Fitting a minibinder to a DUF1330 domain

A histidine on a loop is the landmark of this site, with a run of exposed backbone leading up to it and a largely hydrophobic sheet alongside. The target is a DUF1330 domain-containing protein from the Bacteroidota/Chlorobiota group, and the binder has 89 residues. Every structure and binding outcome here is a computed prediction, and none is measured.

Target sequence: MKNYIITQFIFLNEGKEEDFLQYEEAVLPLLKNHNGLLRWRIRPDKENIIHPAGDEQPFEIHIVYFDSKDDFLAYKNDPERLKHTGLAESAVKKIILIESEGTNRNEK

Starting binder: DEVRRKTERAVELLKEIYGPEAEIYAVIDPAGSDDPDDVLVIINVVTPNVNFPIIANSKGPGTATTEGPVPLDDLERFVEQLREEKERQ

In silico complex, binder last:
Amino acid sequence: MKNYIITQFIFLNEGKEEDFLQYEEAVLPLLKNHNGLLRWRIRPDKENIIHPAGDEQPFEIHIVYFDSKDDFLAYKNDPERLKHTGLAESAVKKIILIESEGTNRNEK
Amino acid sequence: DEVRRKTERAVELLKEIYGPEAEIYAVIDPAGSDDPDDVLVIINVVTPNVNFPIIANSKGPGTATTEGPVPLDDLERFVEQLREEKERQ
Repeated sequence: MKNYIITQFIFLNEGKEEDFLQYEEAVLPLLKNHNGLLRWRIRPDKENIIHPAGDEQPFEIHIVYFDSKDDFLAYKNDPERLKHTGLAESAVKKIILIESEGTNRNEK
Repeated sequence: DEVRRKTERAVELLKEIYGPEAEIYAVIDPAGSDDPDDVLVIINVVTPNVNFPIIANSKGPGTATTEGPVPLDDLERFVEQLREEKERQ
């Protein structure tokens, strides 16, 4: 059962698209070792961003499902993923990261 | 078009339900499958108390499930149902 959802809006430094894709090749396969599933990977155009409206466009949007928050934290701290942190830091301008529990919409 | 209109309507309702402190992120993914007409709508609601996504599709699997996409035609009703659930709490 997938109970923990991570949504990321990923903005890149200009000209770093290839470096970021290289980073993804190294780290996205590790998701399966931590009960993670990259359910949607979206490369939007400006007109696909409905809200908020603005000039800054993410390069990619990820929706990742984990079985639990602990699985997400284990993925985040995986030493194999962390080997590539320098490449991500060079390529990524900013990330908007949203952590959600799957069925916890109006509860609590 | 119709997908955008429905998405904008849902955002409008979510702002009304969750108030000015809610951050709403809404995006349309036109490449949800090999079919260019098969679109996915992703809305994230972020408040001080709760964060959750709403995933809707126009032509995907076609069946709403507990964790599957909501049919786009049902998106407005789904969001209004959130208002009712919130009022019960």

At the start, the binder's first strand pairs with the target loop from Asn48 to His51, its first helix covers that loop, and its other strands face the target's sheet. Each variant is built on and compared with the baseline, the best design so far.

Variant 1. With p.Pro53Ala in place, the binder is predicted to outperform the baseline. The proline in its third strand rests on target Ile5, whereas alanine only grazes target Thr7 and Ile98. The binder resettles, adding contacts with target Phe9, Phe11 and Ile96 while giving up others. A small residue with a free backbone NH may let the strand sit more comfortably. This becomes the baseline.

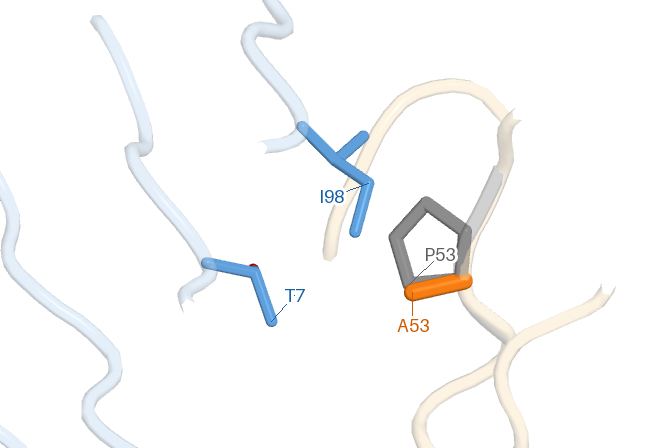
The p.Pro53Ala swap near target Thr7 and Ile98, old binder laid onto the new pose, with the old side chain gray, the new one orange and target residues blue. Throughout, dashed lines are the polar contacts of just the one model drawn; only those that persist from model to model count as bonds in the text.

Variant 2. The predicted effect of p.Asn51Ile on binding is detrimental. Binder Asn51 hydrogen-bonds to the backbone of target Leu97. Isoleucine cannot do that, and leans on target Ile98 as the binder moves. Exposed backbone here seems to suit a polar partner, so asparagine stays.

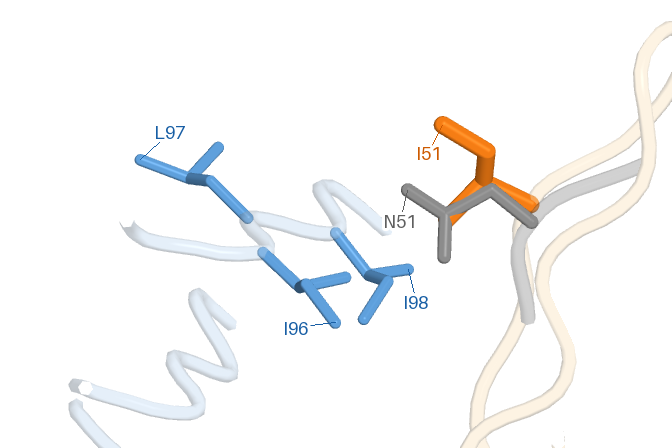
The p.Asn51Ile swap beside target Ile96, Leu97 and Ile98.

Variant 3. The computed call for p.Val27Trp + p.Gly62Gln is a large loss, and the pair is dropped. Binder Val27 nestles against target Pro44 and Ile61, while binder Gly62 has no regular partner. No reliable complex emerges after the swaps. Crowding by tryptophan is a plausible cause, though losing a flexible loop glycine could also matter.

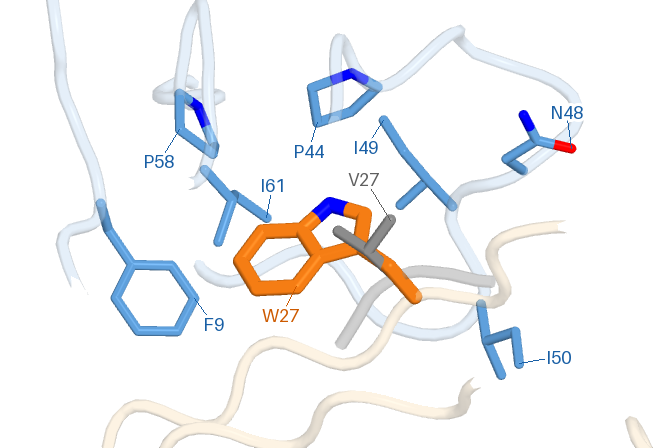
The p.Val27Trp swap among target Pro44, Ile49 and Ile61.

Variant 4. The swap p.Ile42Leu renders the binder less potent in the prediction. Binder Ile42, in the second strand, touches target Phe9, Ile42 and Ile63; leucine trades the target's Ile42 for Ile61. These similar contacts explain little, but leucine lacks the beta branching that favors strands, which may be the cost. The baseline stands.

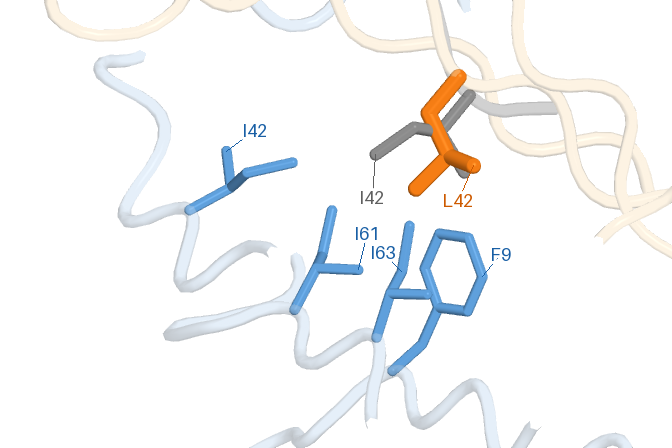
The p.Ile42Leu swap facing target Phe9, Ile42, Ile61 and Ile63.

Variant 5. According to the structural model, p.Ser33Asp + p.Glu67Pro increases binding. Neither original loop residue holds on to the target. Now binder Asp33 forms a salt bridge with target Arg39, and binder Pro67 lies against target Gly102. Charge pairing or a stiffer loop could each help, and both swaps are carried forward.

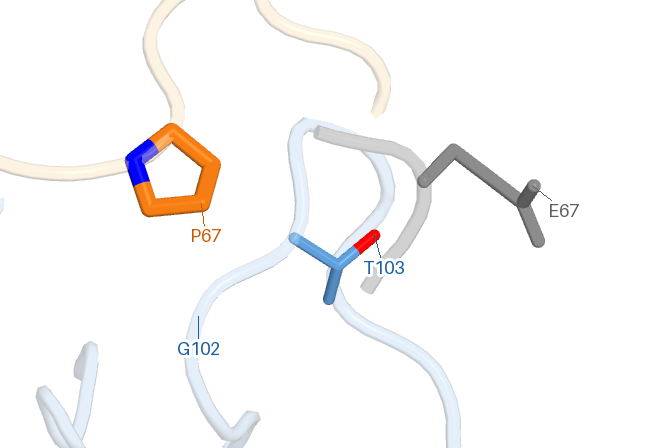
The p.Glu67Pro swap near target Gly102 and Thr103, with the old binder laid onto the new pose.

Variant 6. The pair p.Ala26Pro + p.Phe78Met is likely to be highly detrimental to binding. Binder Ala26 makes backbone hydrogen bonds with target Ile50 and His51, and binder Phe78 sits against target Arg105. With both replaced, the model cannot place the binder with confidence. This variant alone cannot apportion the blame, and neither swap is kept.

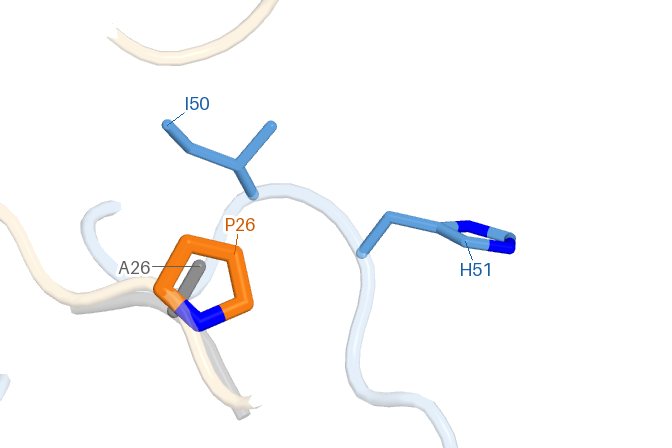
The p.Ala26Pro swap next to target Ile50 and His51.

Variant 7. With p.Ala26Pro alone, the binder is predicted to fall far short of the baseline. Again there is no dependable pose, so the proline is enough to do the damage. It has no amide hydrogen to donate and fits poorly in a paired strand, which probably breaks the backbone link to target Ile50 and His51. Alanine remains.

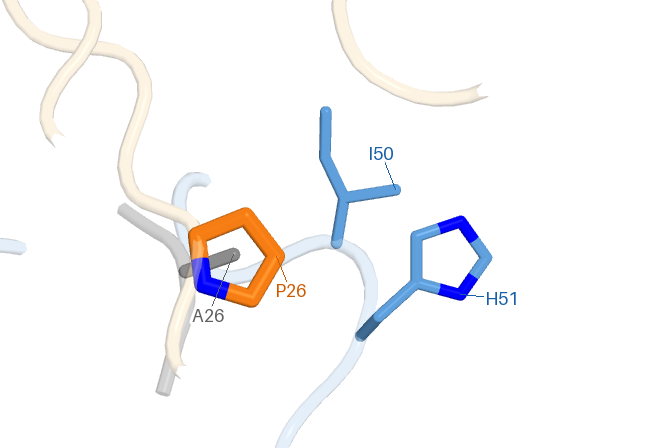
The single p.Ala26Pro swap at target Ile50 and His51.

Variant 8. The modelled effect of p.Thr7Asp + p.Ile28Phe is strongly detrimental. Binder Thr7 and Ile28 both press on target Ile50, and Ile28 also pairs its backbone with target Asn48. The variant yields no trustworthy complex and is discarded. A charge beside that hydrophobic side chain, an oversized ring, or both may spoil the fit.

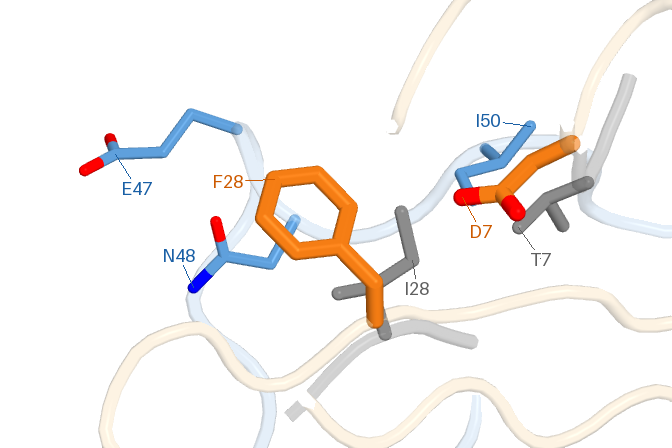
The p.Thr7Asp + p.Ile28Phe swaps around target Glu47, Asn48 and Ile50.

Variant 9. The predicted call for p.Arg4Gly + p.Val70Asn is a heavy loss. Binder Arg4 hydrogen-bonds to the backbone of target Glu47 and covers target Ile50, while binder Val70 just brushes target Asn104. Neither replacement keeps a stable contact, and the binder changes position. Arginine has more to lose, and glycine tends to loosen helices, but the swaps are not tested separately. The baseline is unchanged.

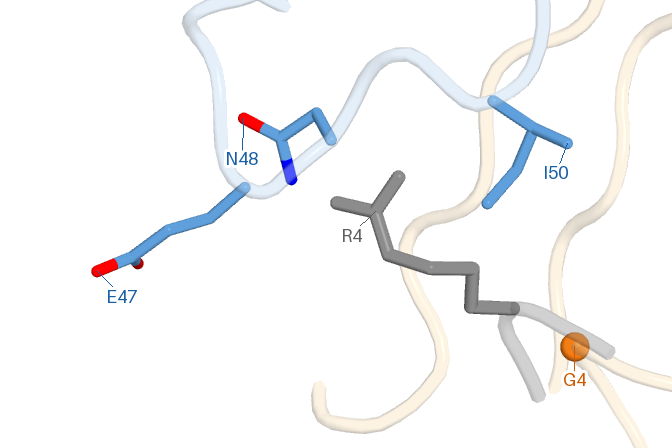
The p.Arg4Gly swap near target Glu47, Asn48 and Ile50.

Variant 10. The swap p.Ile24Phe is expected to make the binder less potent. Both side chains touch target His51 from the first strand, but with phenylalanine, binder Lys15 loses its contact with that histidine and binder Val46 leaves target Ile96. The larger ring may disturb its neighbors, so isoleucine is retained.

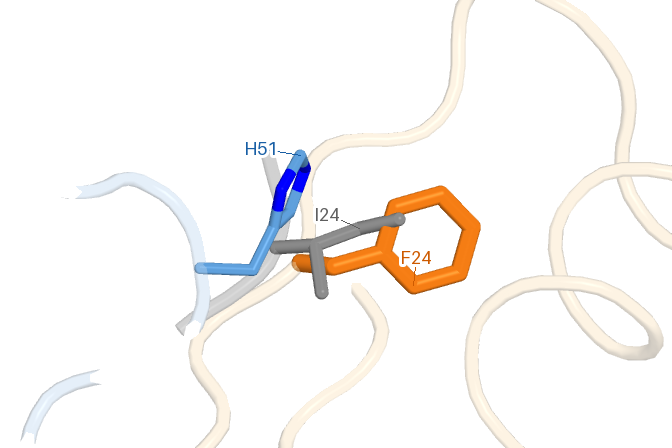
The p.Ile24Phe swap against target His51.

Variant 11. In the model, p.Ile55Lys + p.Pro69Ile increases binding. Binder Lys55 keeps isoleucine's contact with target Ile63 and adds a hydrogen bond to target Thr7, plausibly because it has both a greasy stem and a polar tip. Binder Ile69 rests on target Trp40, as proline did. Binder Lys15 and the backbone of binder Ile24 also gain hydrogen bonds to target His51. The swaps share the credit and enter the baseline.

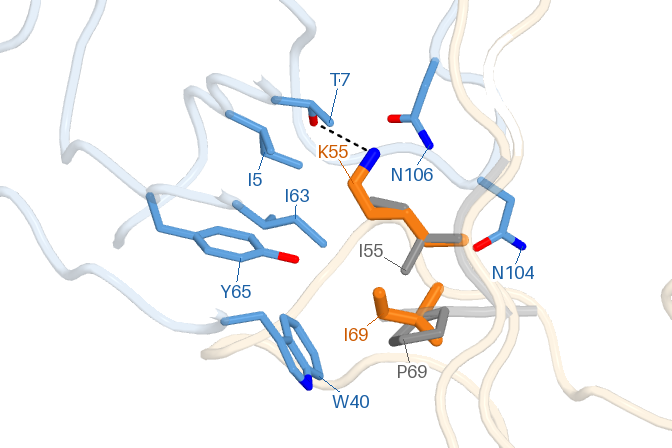
The p.Ile55Lys + p.Pro69Ile swaps with target Thr7, Trp40, Ile63 and Tyr65.

Variant 12. Relative to the baseline, p.Ala53Pro + p.Pro67Glu is likely detrimental to binding. Both restore starting residues. Binder Pro53 meets target Ile98, and binder Glu67 still touches target Tyr65 but lacks proline's backbone hydrogen bond to it and the contact with target Gly102. Binder Lys55 also loses its bond to target Thr7. The result fits the earlier gains at these positions, and both reversals are rejected.

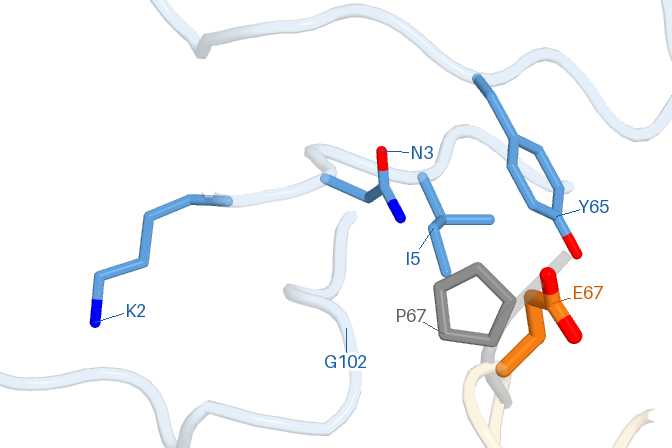
The p.Pro67Glu swap near target Lys2, Tyr65 and Gly102.

Variant 13. With p.Arg4Asp + p.Lys15Asn, the binder is predicted to underperform the baseline badly. Binder Arg4 and Lys15 reach from the first helix to hydrogen-bond with the target's Glu47 backbone and His51, respectively. The variant has no convincing docked structure. Shorter side chains may not span the gap, and aspartate could be repelled by target Glu47. Both long residues stay.

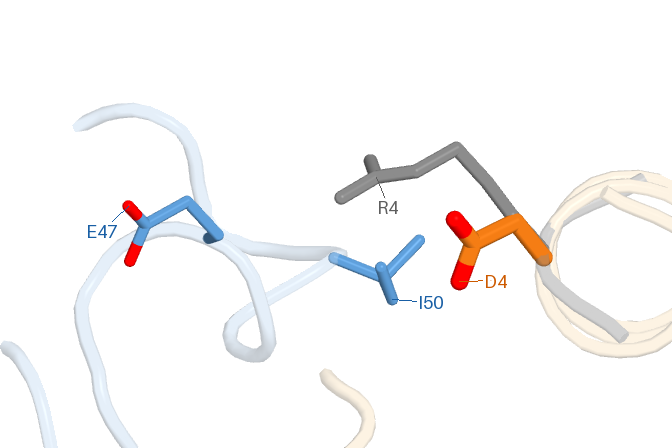
The p.Arg4Asp swap near target Glu47 and Ile50, with the variant laid onto the earlier design's pose.

Variant 14. The computed effect of p.Ile42Lys is severely detrimental. Binder Ile42 now sits among target Phe9, Ile61 and Ile63, and with lysine the model finds no secure placement. Burying a charge in this oily patch is probably costly, and lysine, like leucine, lacks beta branching. The swap is dropped.

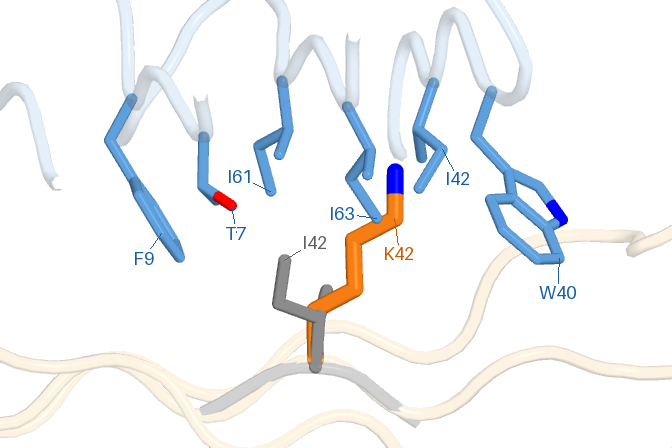
The p.Ile42Lys swap facing target Phe9, Ile61 and Ile63, with the variant laid onto the earlier design's pose.

Variant 15. The modelled call for p.Glu23Asp + p.Ala53Leu is a large loss. Binder position 23 gives up a faint contact with target Lys94. Leucine at 53 engages target Thr7, Phe9 and Ile98, which alanine at most skims, but binder Lys55 loses its hold on target Thr7 and Ile63. Extra bulk may be displacing a useful neighbor, though the aspartate could contribute. Neither is kept.

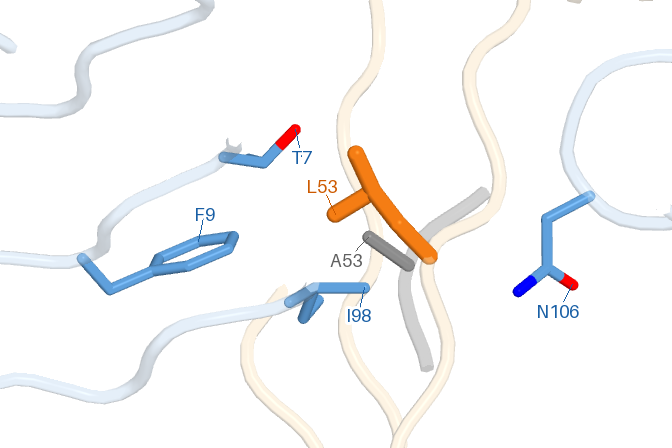
The p.Ala53Leu swap among target Thr7, Phe9 and Ile98.

Variant 16. The pair p.Ile43Val + p.Glu85Met leaves the binder about as potent as before in the prediction. Binder position 43 loses a marginal touch on target Phe9, and position 85 loses a salt bridge with target Arg105, while binder Thr66 picks up target Trp40. The salt bridge appears dispensable in this combination. With no clear gain, the baseline stays.

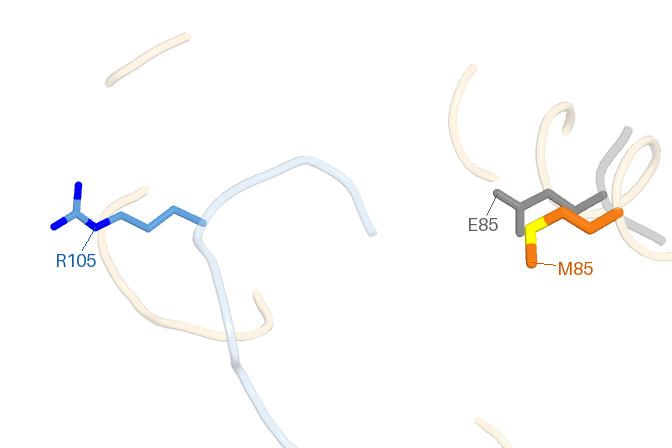
The p.Glu85Met swap beside target Arg105.

Variant 17. According to the model, p.Glu8Ala + p.Lys55Glu sharply decreases binding. Binder position 8 grazes target Ile50 either way. Glutamate at 55 abandons target Thr7 and Ile63 to hydrogen-bond with target Trp40 and Tyr65, and the binder reorients, pulling its Tyr25 off target Phe11 and Lys94. The charge reversal is the likelier culprit, though it is not isolated. The pair is set aside.

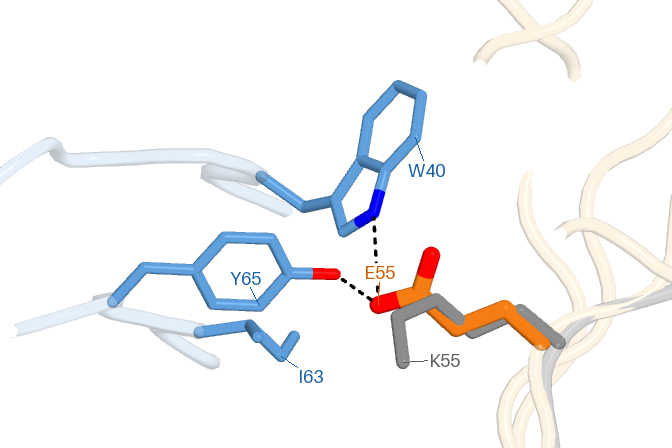
The p.Lys55Glu swap near target Trp40, Ile63 and Tyr65, with the old binder laid onto the new pose.

Variant 18. The pair p.Tyr25Ile + p.Ile42Val is likely beneficial for binding. Binder Ile25 keeps tyrosine's contacts with target Phe9 and Phe11 and adds Pro58, but gives up target Pro52 and Ile96 and the hydrogen bonds to Glu56 and Lys94. Binder Val42 retains only target Phe9, while binder Ala53 settles onto target Thr7 and Ile98. Smaller, beta-branched residues may let the sheets sit closer, although neither swap can be credited alone. This is the new baseline.

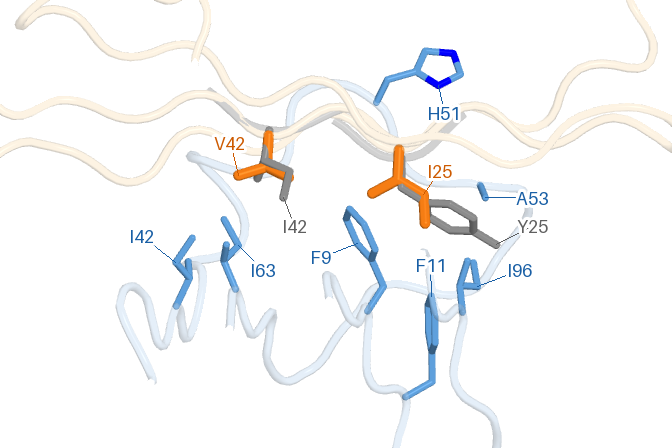
The p.Tyr25Ile + p.Ile42Val swaps facing target Phe9, Phe11 and Ile63.

Variant 19. With p.Asn44Gly in place, the binder is predicted to roughly match the baseline. Binder Asn44 touches target Phe9, while glycine only skims Phe9 and Ile98. The binder gains contacts with target Ile63, Lys94 and Ile96, but its Asn51 loses the bond to target Leu97. These changes may offset one another, and the swap is not adopted.

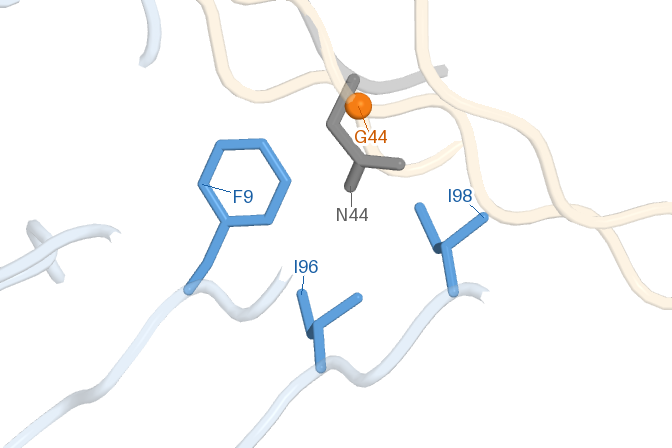
The p.Asn44Gly swap near target Phe9, Ile96 and Ile98.

The best design overall is variant 18, carrying p.Tyr25Ile + p.Ser33Asp + p.Ile42Val + p.Pro53Ala + p.Ile55Lys + p.Glu67Pro + p.Pro69Ile. It is predicted to bind far better than the starting design, with a confidently modelled interface.

Final binder: DEVRRKTERAVELLKEIYGPEAEIIAVIDPAGDDDPDDVLVVINVVTPNVNFAIKANSKGPGTATTPGIVPLDDLERFVEQLREEKERQ

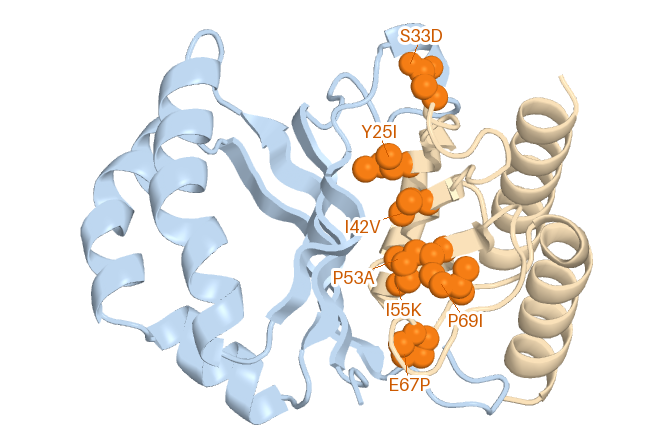
The whole final complex, with the target pale blue, the binder pale orange and side chains that differ from the start as orange spheres.

So what does this target want? The predictions favor a binder strand whose positions 26 and 28 pair with the backbone of target Asn48, Ile50 and His51. Around that loop, the favored design keeps long, basic Arg4 and Lys15, with Thr7, Val11, Ile24 and Ile28 covering the target's Ile50 and His51.

Across the target's hydrophobic sheet, the predictions favor compact, beta-branched residues at binder positions 25, 27 and 42, and a small one at 53. Binder Asn51 supplies a hydrogen bond to the target's Leu97 backbone, and binder Lys55 bonds to target Thr7 while lying along Ile63. At the rim, binder Pro67 and Ile69 meet target Tyr65 and Trp40. An acid pairs with target Arg39, though in the final model it is binder Asp38 rather than Asp33.

The clearest things to avoid in the binder are proline at 26 or 53, lysine or leucine at 42, phenylalanine at 24 and isoleucine at 51. With less certainty, because they come from paired swaps, the predictions also disfavor bulk at 27, 28 and 53, acids at 7 and 55, and short side chains at 4 and 15.